# Nanobody mutations at the interface with TnpV

Target, the TnpV protein from Eubacteriales: MEKYDENENLKKEYYDESNGLWYKLKGDYYYPMIAVPKQEKISLGKYGRARLNYIKQHKKYLYTELMMTGTLNQHLAEIDKTANQIVNEIVCEMARKENVPIHYDGKMNQLEWVGLMNNYKNCAKEIIYSESIYY

Starting nanobody: QVQLQESGGGLVQPGGSLRLSCAASGSTFILYTMGWYRQAPGKQRELVAAIRALGRTKYADSVKGRFTISRDNAKNTVYLQMNSLKPEDTAVYYCTAERILTKELYWGQGTQVTVSS

Folding the sequences together gives this model.
């Protein structure tokens, strides 16, 4: 049986020439790998989850459109990626304007440095939520 | 410093459509609110449409329902789809980029749109 390698272990994937399909082992069963357009599997960060919650509650027509076109996960992933990039750039810009190092270097009190960086991050988050997530 | 290159302008009949494109380079695109302004002869420049990094849009009342702004962050490009064009839409259209925090505004060189029989 072509499901087994030379050591009698089950292959994780095999090709069934009789029907032209690849199969993938999940638990004890083989499932066909049928090429169906699916949303990319993503791990949502906080901005993507915030966006999802907002559109589900307040923009139901948009939510339905994204679901029906299969683009919801792509939209949320783009929100997460772009929001994190913008937050990081704003924090860096605020720190540089105030001559605060973006990595702790030991020249100032450590608790003071952490407090400043947290404040910059909170400011950047407020900008992102108001400008880009709740719309 | 961001550089902006417009394309897609031209001559079109009333009721027709055009799509303007603006490619951005030389800076991080997602840090900018992108937009389009226009200036007709003898008139002041006016905002046509703007789009923030994550998709929030704003339109002038005179173009709502006819124009659609969009952006492709992967291609560093902003678009203006102009439908149902009227002679009063005739103007030079400028791509703009406004940087987050500094609010510094950068301008393209402009592209002519002419709506005429």
């Amino acid at each position: 049986m072509e499901k087994y390698d030379e050591n009698e272990n089950l292959k994780k994937e095999y090709y069934d020439e009789s029907n032209g399909l690849w199969y993938k082992l999940k638990g004890d069963y083989y499932y066909p790998m049928i090429a169906v357009p699916k949303q990319e599997k993503i791990s949502l960060g906080k901005y993507g989850r915030a966006r999802l919650n907002y559109i589900k509650q307040h923009k139901k027509y948009l939510y339905t459109e994204l679901m029906m076109t299969g683009t919801l996960n792509q939209h949320l992933a783009e929100i997460d990626k772009t929001a994190n990039q913008i937050v990081n750039e704003i924090v860096c810009e605020m720190a540089r304007k105030e001559n605060v190092p973006i990595h702790y270097d030991g020249k100032m009190n450590q608790l003071e440095w952490v407090g400043l960086m947290n404040n910059y991050k909170n400011c950047a988050k407020e900008i992102i939520y108001s400008e880009s997530i709740y719309y | 410093q961001v550089q902006l290159q417009e394309s897609g302008g031209g001559l079109v009949q009333p009721g027709g459509s055009l799509r303007l494109s603006c490619a951005a380079s030389g800076s991080t695109f997602i840090l900018y609110t992108m937009g389009w302004y226009r200036q007709a002869p003898g008139k002041q420049r006016e905002l046509v449409a703007a789009i923030r990094a994550l998709g929030r849009t704003k339109y002038a009342d005179s173009v709502k329902g006819r124009f659609t702004i969009s952006r492709d962050n992967a291609k560093n490009t902003v678009y203006l789809q102009m439908n149902s064009l009227k002679p009063e839409d005739t103007a030079v259209y400028y791509c703009t980029a406004e940087r987050i925090l500094t609010k510094e505004l950068y301008w393209g060189q402009g592209t002519q749109v002419t709506v005429s029989s």

The site comprised a helical stretch of the target from H75 to K97, helical residues between I127 and S132, and the terminal loop residue Y135. Initially, the binder's CDR1 rested on target T82, Q85, I86 and E89, CDR2 spanned I79 to A83 and the end of the chain, and CDR3 met I90 and E93. Numbering is sequential along each chain and follows no antibody scheme.

All structures and binding outcomes were computed, and none was measured. Each variant was made from and compared with the baseline, the best design up to that point. All mutations were in the binder.

## CDR3 position 103 and the CDR2 loop

The K103N variant was predicted to bind the target about as well as the baseline. The CDR3 lysine had only grazed target E131, and asparagine made no lasting contact, so there was apparently little to lose.

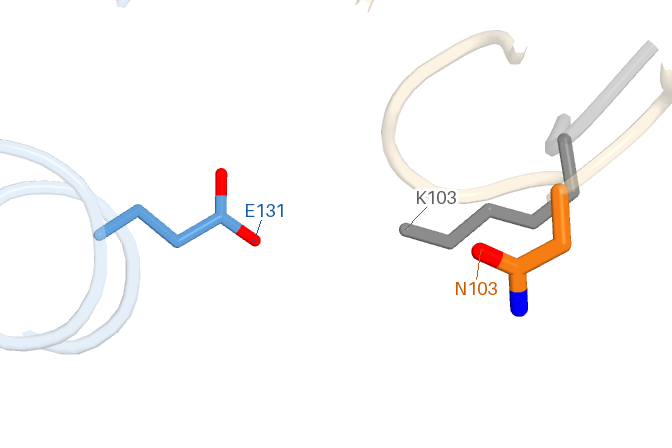
K103N near target E131, with the old side chain in gray, the new one in orange and target residues in blue. These views use one predicted model apiece and draw its polar contacts as dashes; the text follows the consensus of the predictions, so the two can differ.

With L54K, the complex was expected to be far less stable. In CDR2, L54 had nestled among target I79, T82, A83 and S132 while hydrogen bonding through the backbone to Y135. The variant could not be placed reliably on the target. A long, charged side chain may be costly to bury in this partly nonpolar recess.

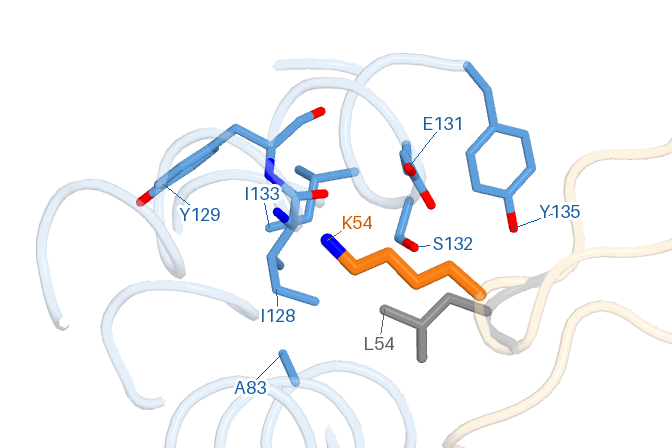
L54K laid onto the earlier design's pose, with target A83, E131, S132 and Y135.

L54S+E104R diminished predicted binding. Serine kept the contacts with target S132 and Y135 and gained a hydrogen bond to the E131 backbone, but no longer reached I79, T82 or A83. CDR3 position 104 had no persistent contact with either side chain. Lost packing at 54 was the likelier cause, although this pair did not separate the two mutations.

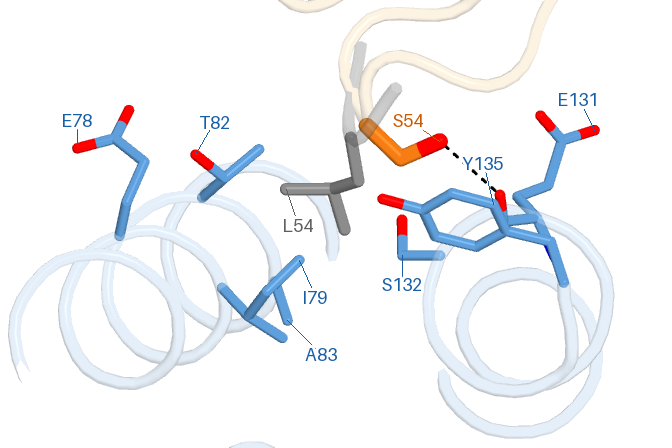
L54S among target I79, T82, A83, E131, S132 and Y135.

A53S was judged neutral for predicted binding. The CDR2 alanine had only brushed target I86, and serine brushed both I86 and S132. The added hydroxyl seemed to find no useful partner.

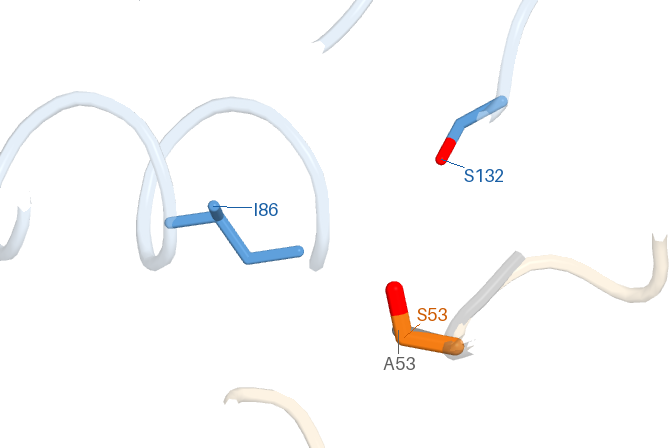
A53S beside target I86 and S132.

With I30T+R56I in place, the target was predicted to be engaged far worse than by the baseline. In CDR1, I30 had lain against target T82, Q85 and I86. In CDR2, R56 had leaned on Y135 and hydrogen bonded to the S130 backbone. Threonine made the first position more polar and isoleucine removed the donor from the second, but no dependable binding geometry emerged, and neither mutation could be singled out.

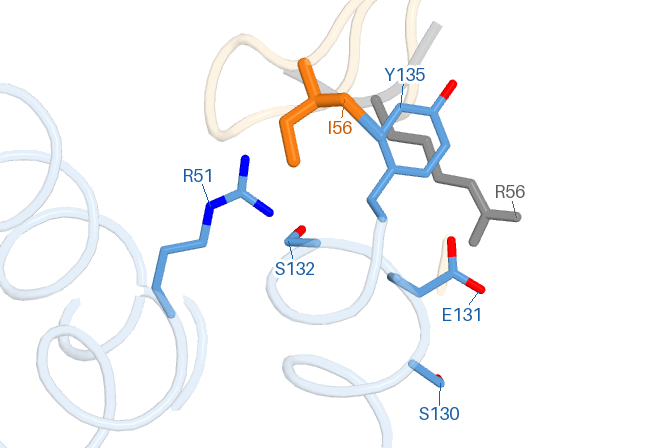
R56I near target S130, E131, S132 and Y135.

## The CDR3 tip and neighboring loops

In the L101Y variant, the binder's modelled hold on the target was stronger. The CDR3 leucine had covered target I90 and E93, and tyrosine kept both while extending to M94 and I127. Binder I100 also gained packing against target I86 and E131. The larger ring probably filled a mostly nonpolar patch that leucine only partly covered. L101Y entered the baseline.

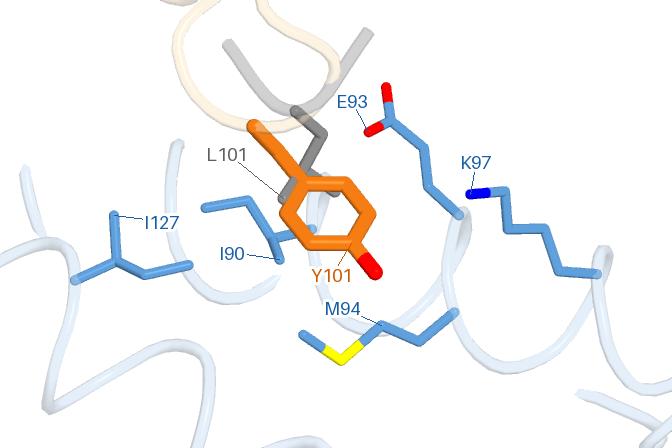
L101Y with target I90, E93, M94, K97 and I127.

The R99N+Y101P variant was a far worse predicted binder than the baseline, with no trustworthy placement on the target. It removed both the CDR3 arginine that formed a salt bridge with target E93 and the ring covering I90, E93, M94 and I127. Proline might also have distorted the loop. Any of these effects could have contributed.

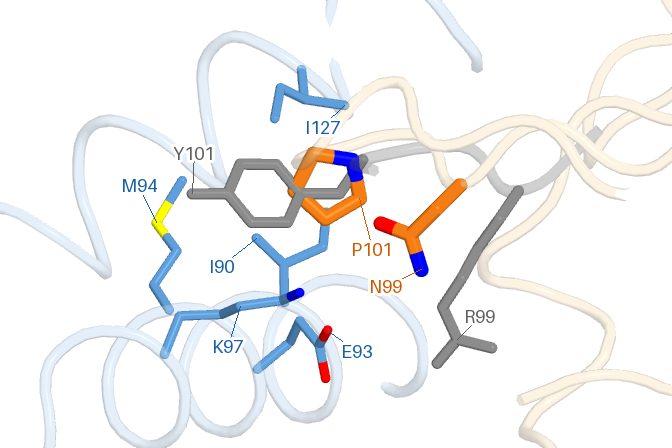
R99N+Y101P with target I90, E93, M94 and I127.

When the binder acquired L54S alone, the computed complex became less stable. Serine touched target S132 and Y135 and kept the backbone hydrogen bond, but lost leucine's contacts with I79 and T82. The bond from binder R56 to the target S130 backbone also disappeared. Serine was thus unfavorable without E104R, probably because it left the recess underfilled.

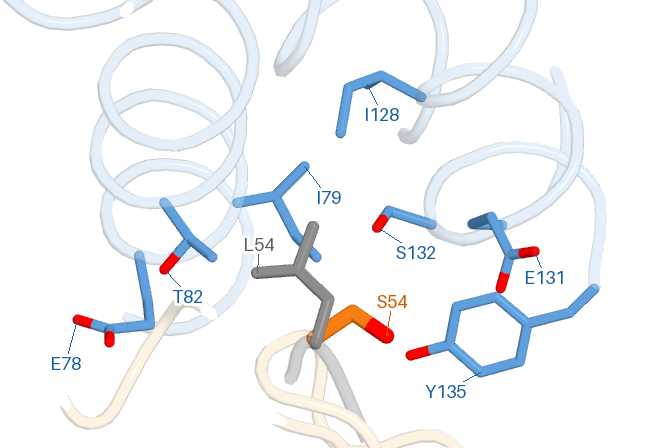
L54S with target I79, T82, S132 and Y135.

Predicted binding was reduced by L31H+I100F. The CDR1 leucine had contacted target I86 and E89, whereas histidine met only E89. Phenylalanine retained the contacts of I100 with target I86, I90 and E131 and added I127. Elsewhere, binder L54 regained target A83, and binder K103 lost a salt bridge to E131. The lost contacts may have outweighed the new ones, but the separate effects of the mutations remained unknown.

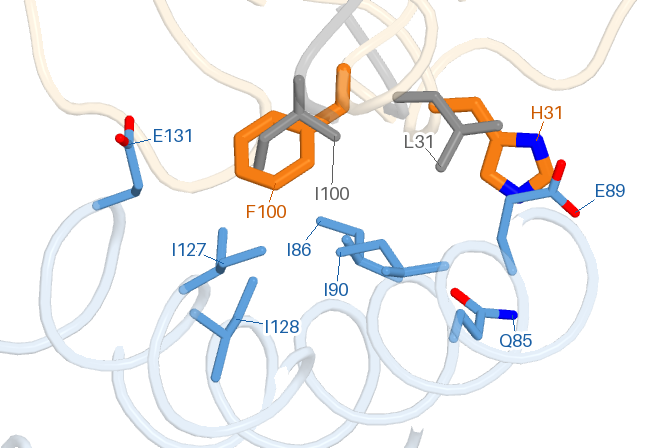
L31H+I100F with target I86, E89, I90, I127 and E131.

R56I+I100L proved strongly destabilizing in the model. Isoleucine at 56 still touched target Y135 but could not hydrogen bond to the S130 backbone. Leucine at 100 kept target I86 and E131 but lost I90. Both variants containing R56I had fared very poorly, which cast suspicion on it, although it was never tested alone.

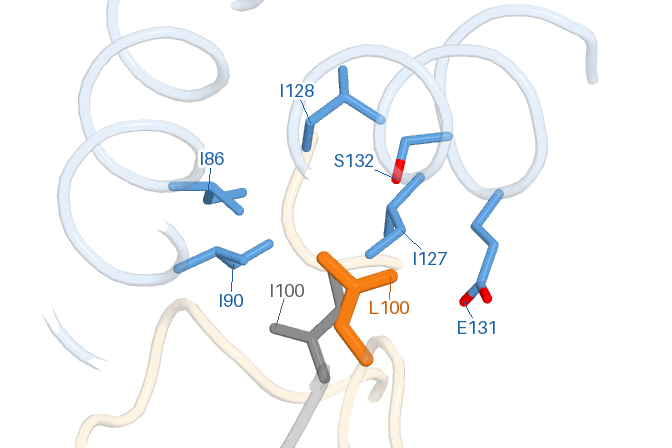
I100L with target I86, I90, I127 and E131.

## Positions 30 and 54 around target T82

With I30V+L54H, the target was predicted to be engaged better than by the baseline. The shorter valine kept target T82 and I86 and gave up Q85. Histidine preserved leucine's contacts with I79, S132 and Y135, reached E78, and formed hydrogen bonds to T82 and S132. Its ring appeared to both fill the recess and satisfy the hydroxyls lining it.

Binder framework residue N73 also gained a hydrogen bond to target E78. The bond from binder R56 to target S130 was lost, suggesting that it was dispensable here. Both mutations were carried forward.

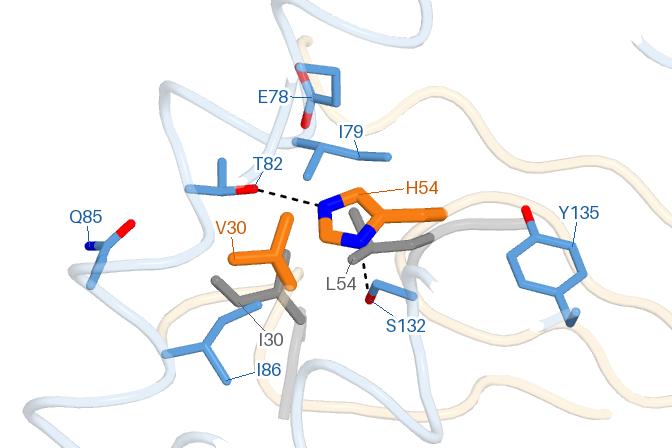
I30V+L54H with target E78, I79, T82, I86, S132 and Y135.

In the V30I variant, the predicted hold on the target was essentially unchanged. Isoleucine restored contact with target Q85 alongside T82 and I86, to no evident benefit. This reversion pointed to L54H as the source of the preceding gain. The baseline kept valine.

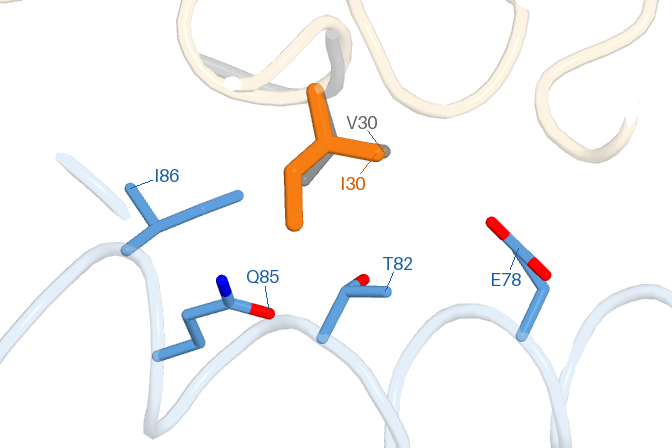
V30I beside target T82, Q85 and I86.

## CDR3 against the helices

The Y101L variant was predicted to bind far worse than the baseline. Of tyrosine's target partners, I90, E93, M94 and I127, leucine retained only E93. Binder I100 lost target I90 and I127, and binder H54 exchanged its packing against E78 for packing against Y135. These wider shifts suggested that the tyrosine helped seat the whole binder.

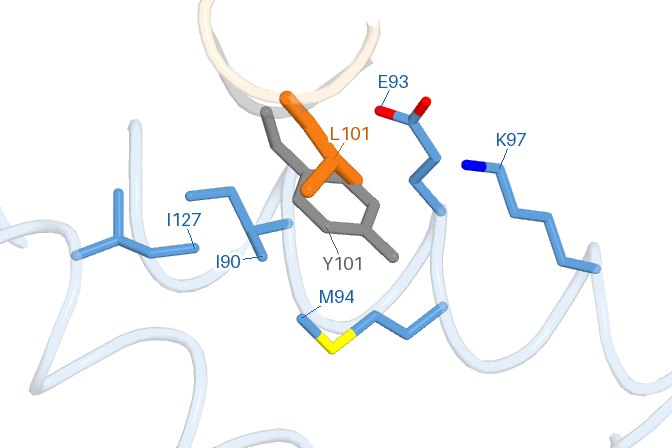
Y101L with target I90, E93, M94 and I127.

With K103R, the complex was expected to be about as stable as before. Arginine formed a salt bridge with target E131, which lysine had scarcely reached. An ion pair at the edge of an interface competes with water, which may explain why it added little. K103 was retained.

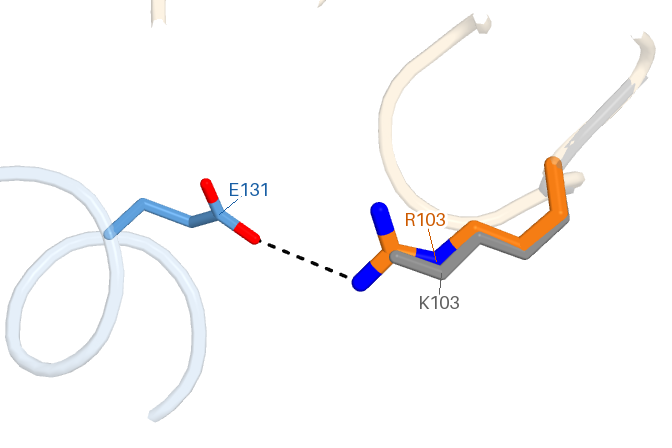
K103R beside target E131.

R99T sharply diminished predicted binding. In this baseline, the arginine formed salt bridges with both target E89 and E93, whereas threonine held no lasting contact. Packing was also lost between binder R52 and target E131, binder H54 and target E78, and binder I100 and target I90. The long cationic side chain probably anchored CDR3 to the acidic face of the helix.

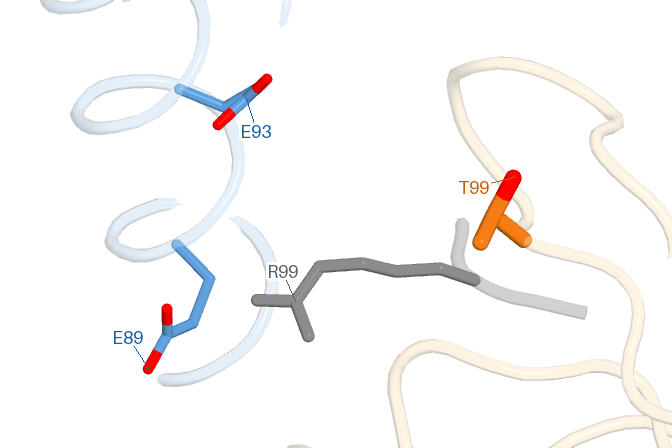
R99T with target E89 and E93.

## CDR1 position 31 and the CDR3 tip

L31Y was computed to stabilize binding. Tyrosine kept leucine's contacts with target I86 and E89 and added Q85, plausibly by laying a broader surface along the helix. The gain came even though binder I100 lost its packing against target I86, I90 and I127, suggesting that those contacts were not essential. L31Y joined the baseline.

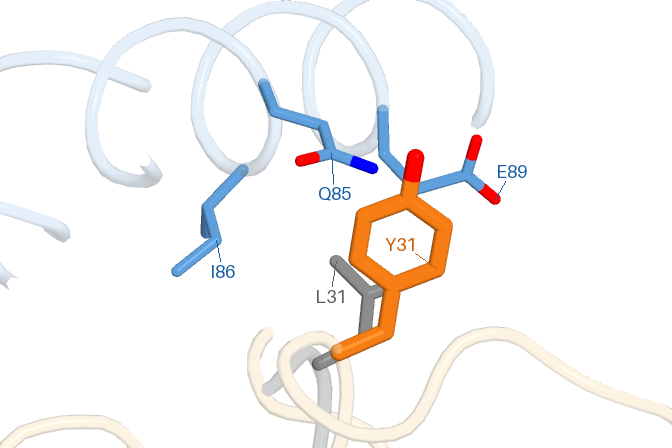
L31Y against target Q85, I86 and E89.

With Y31L+Y101E in place, predicted engagement of the target was far worse. Leucine at 31 gave up target Q85, while glutamate at 101 kept only I90 and lost E93, M94 and I127. Binder R99 lost its salt bridge to target E89 and binder T102 lost contact with E93, although binder H54 gained packing against Y135. Y31L undid the previous gain, and glutamate probably added a penalty by bringing negative charge to a nonpolar patch beside target E93.

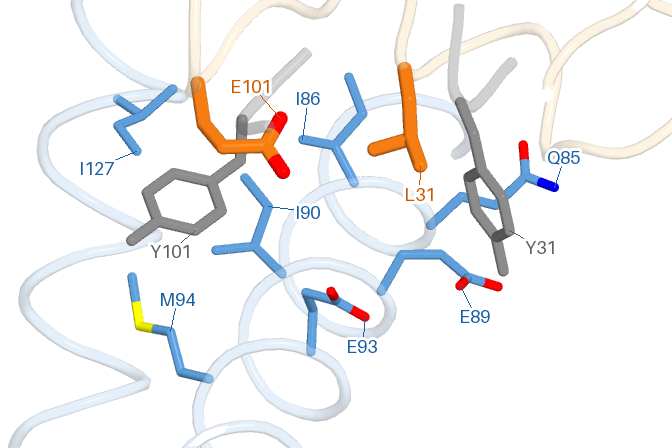
Y31L+Y101E with target Q85, I86, E89, I90, E93, M94 and I127.

In the Y31K variant, the modelled hold on the target was far weaker. Lysine lay against target E89 and formed a salt bridge with it, but abandoned Q85 and I86. Charge pairing apparently could not replace coverage of the helix. Histidine at this position had likewise missed I86.

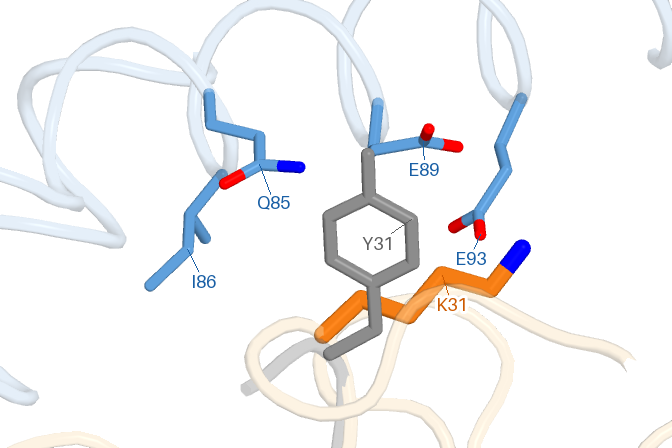
Y31K with target Q85, I86, E89 and E93.

## The interface as a whole

The best design carried I30V+L31Y+L54H+L101Y. It was predicted to bind far better than the starting nanobody, and its interface was modelled with confidence.

Final nanobody: QVQLQESGGGLVQPGGSLRLSCAASGSTFVYYTMGWYRQAPGKQRELVAAIRAHGRTKYADSVKGRFTISRDNAKNTVYLQMNSLKPEDTAVYYCTAERIYTKELYWGQGTQVTVSS

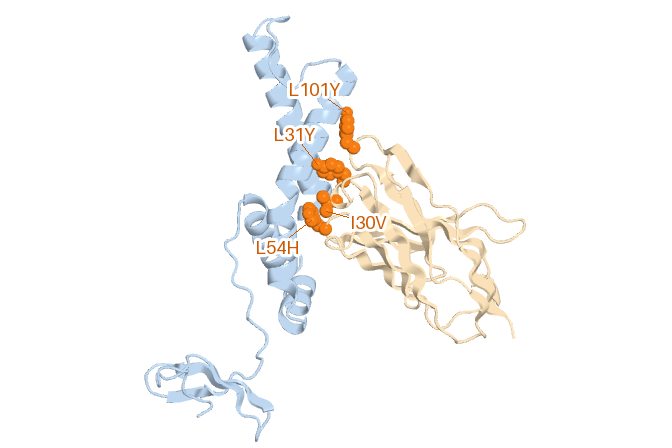
The final complex, with the target in pale blue, the binder in pale orange and side chains that differ from the start as orange spheres.

The predictions favored a binder carried by four positions. Tyrosine suited 101, where it covered target I90, E93, M94 and I127, and 31, where it spanned Q85, I86 and E89. Position 54 did best with histidine, which combined bulk against target I79 with hydrogen bonds to T82 and S132. Position 99 called for arginine opposite target E89 and E93.

Around these, valine and isoleucine served equally at 30, and the mutations tried at 53 and 103 made little difference. Binder R52 paired with target E131 and binder N73 with E78, but neither was varied. R56 seemed prudent to keep, although the evidence came only from double mutants.

The predictions disfavored serine or lysine at 54, lysine at 31, threonine at 99 and a return to leucine at 101. Proline and glutamate at 101 also appeared only in much poorer variants, each with a second mutation. Despite the many glutamates at this site, added positive charge brought no predicted gain, and lysine was costly where it displaced a side chain that covered nonpolar surface.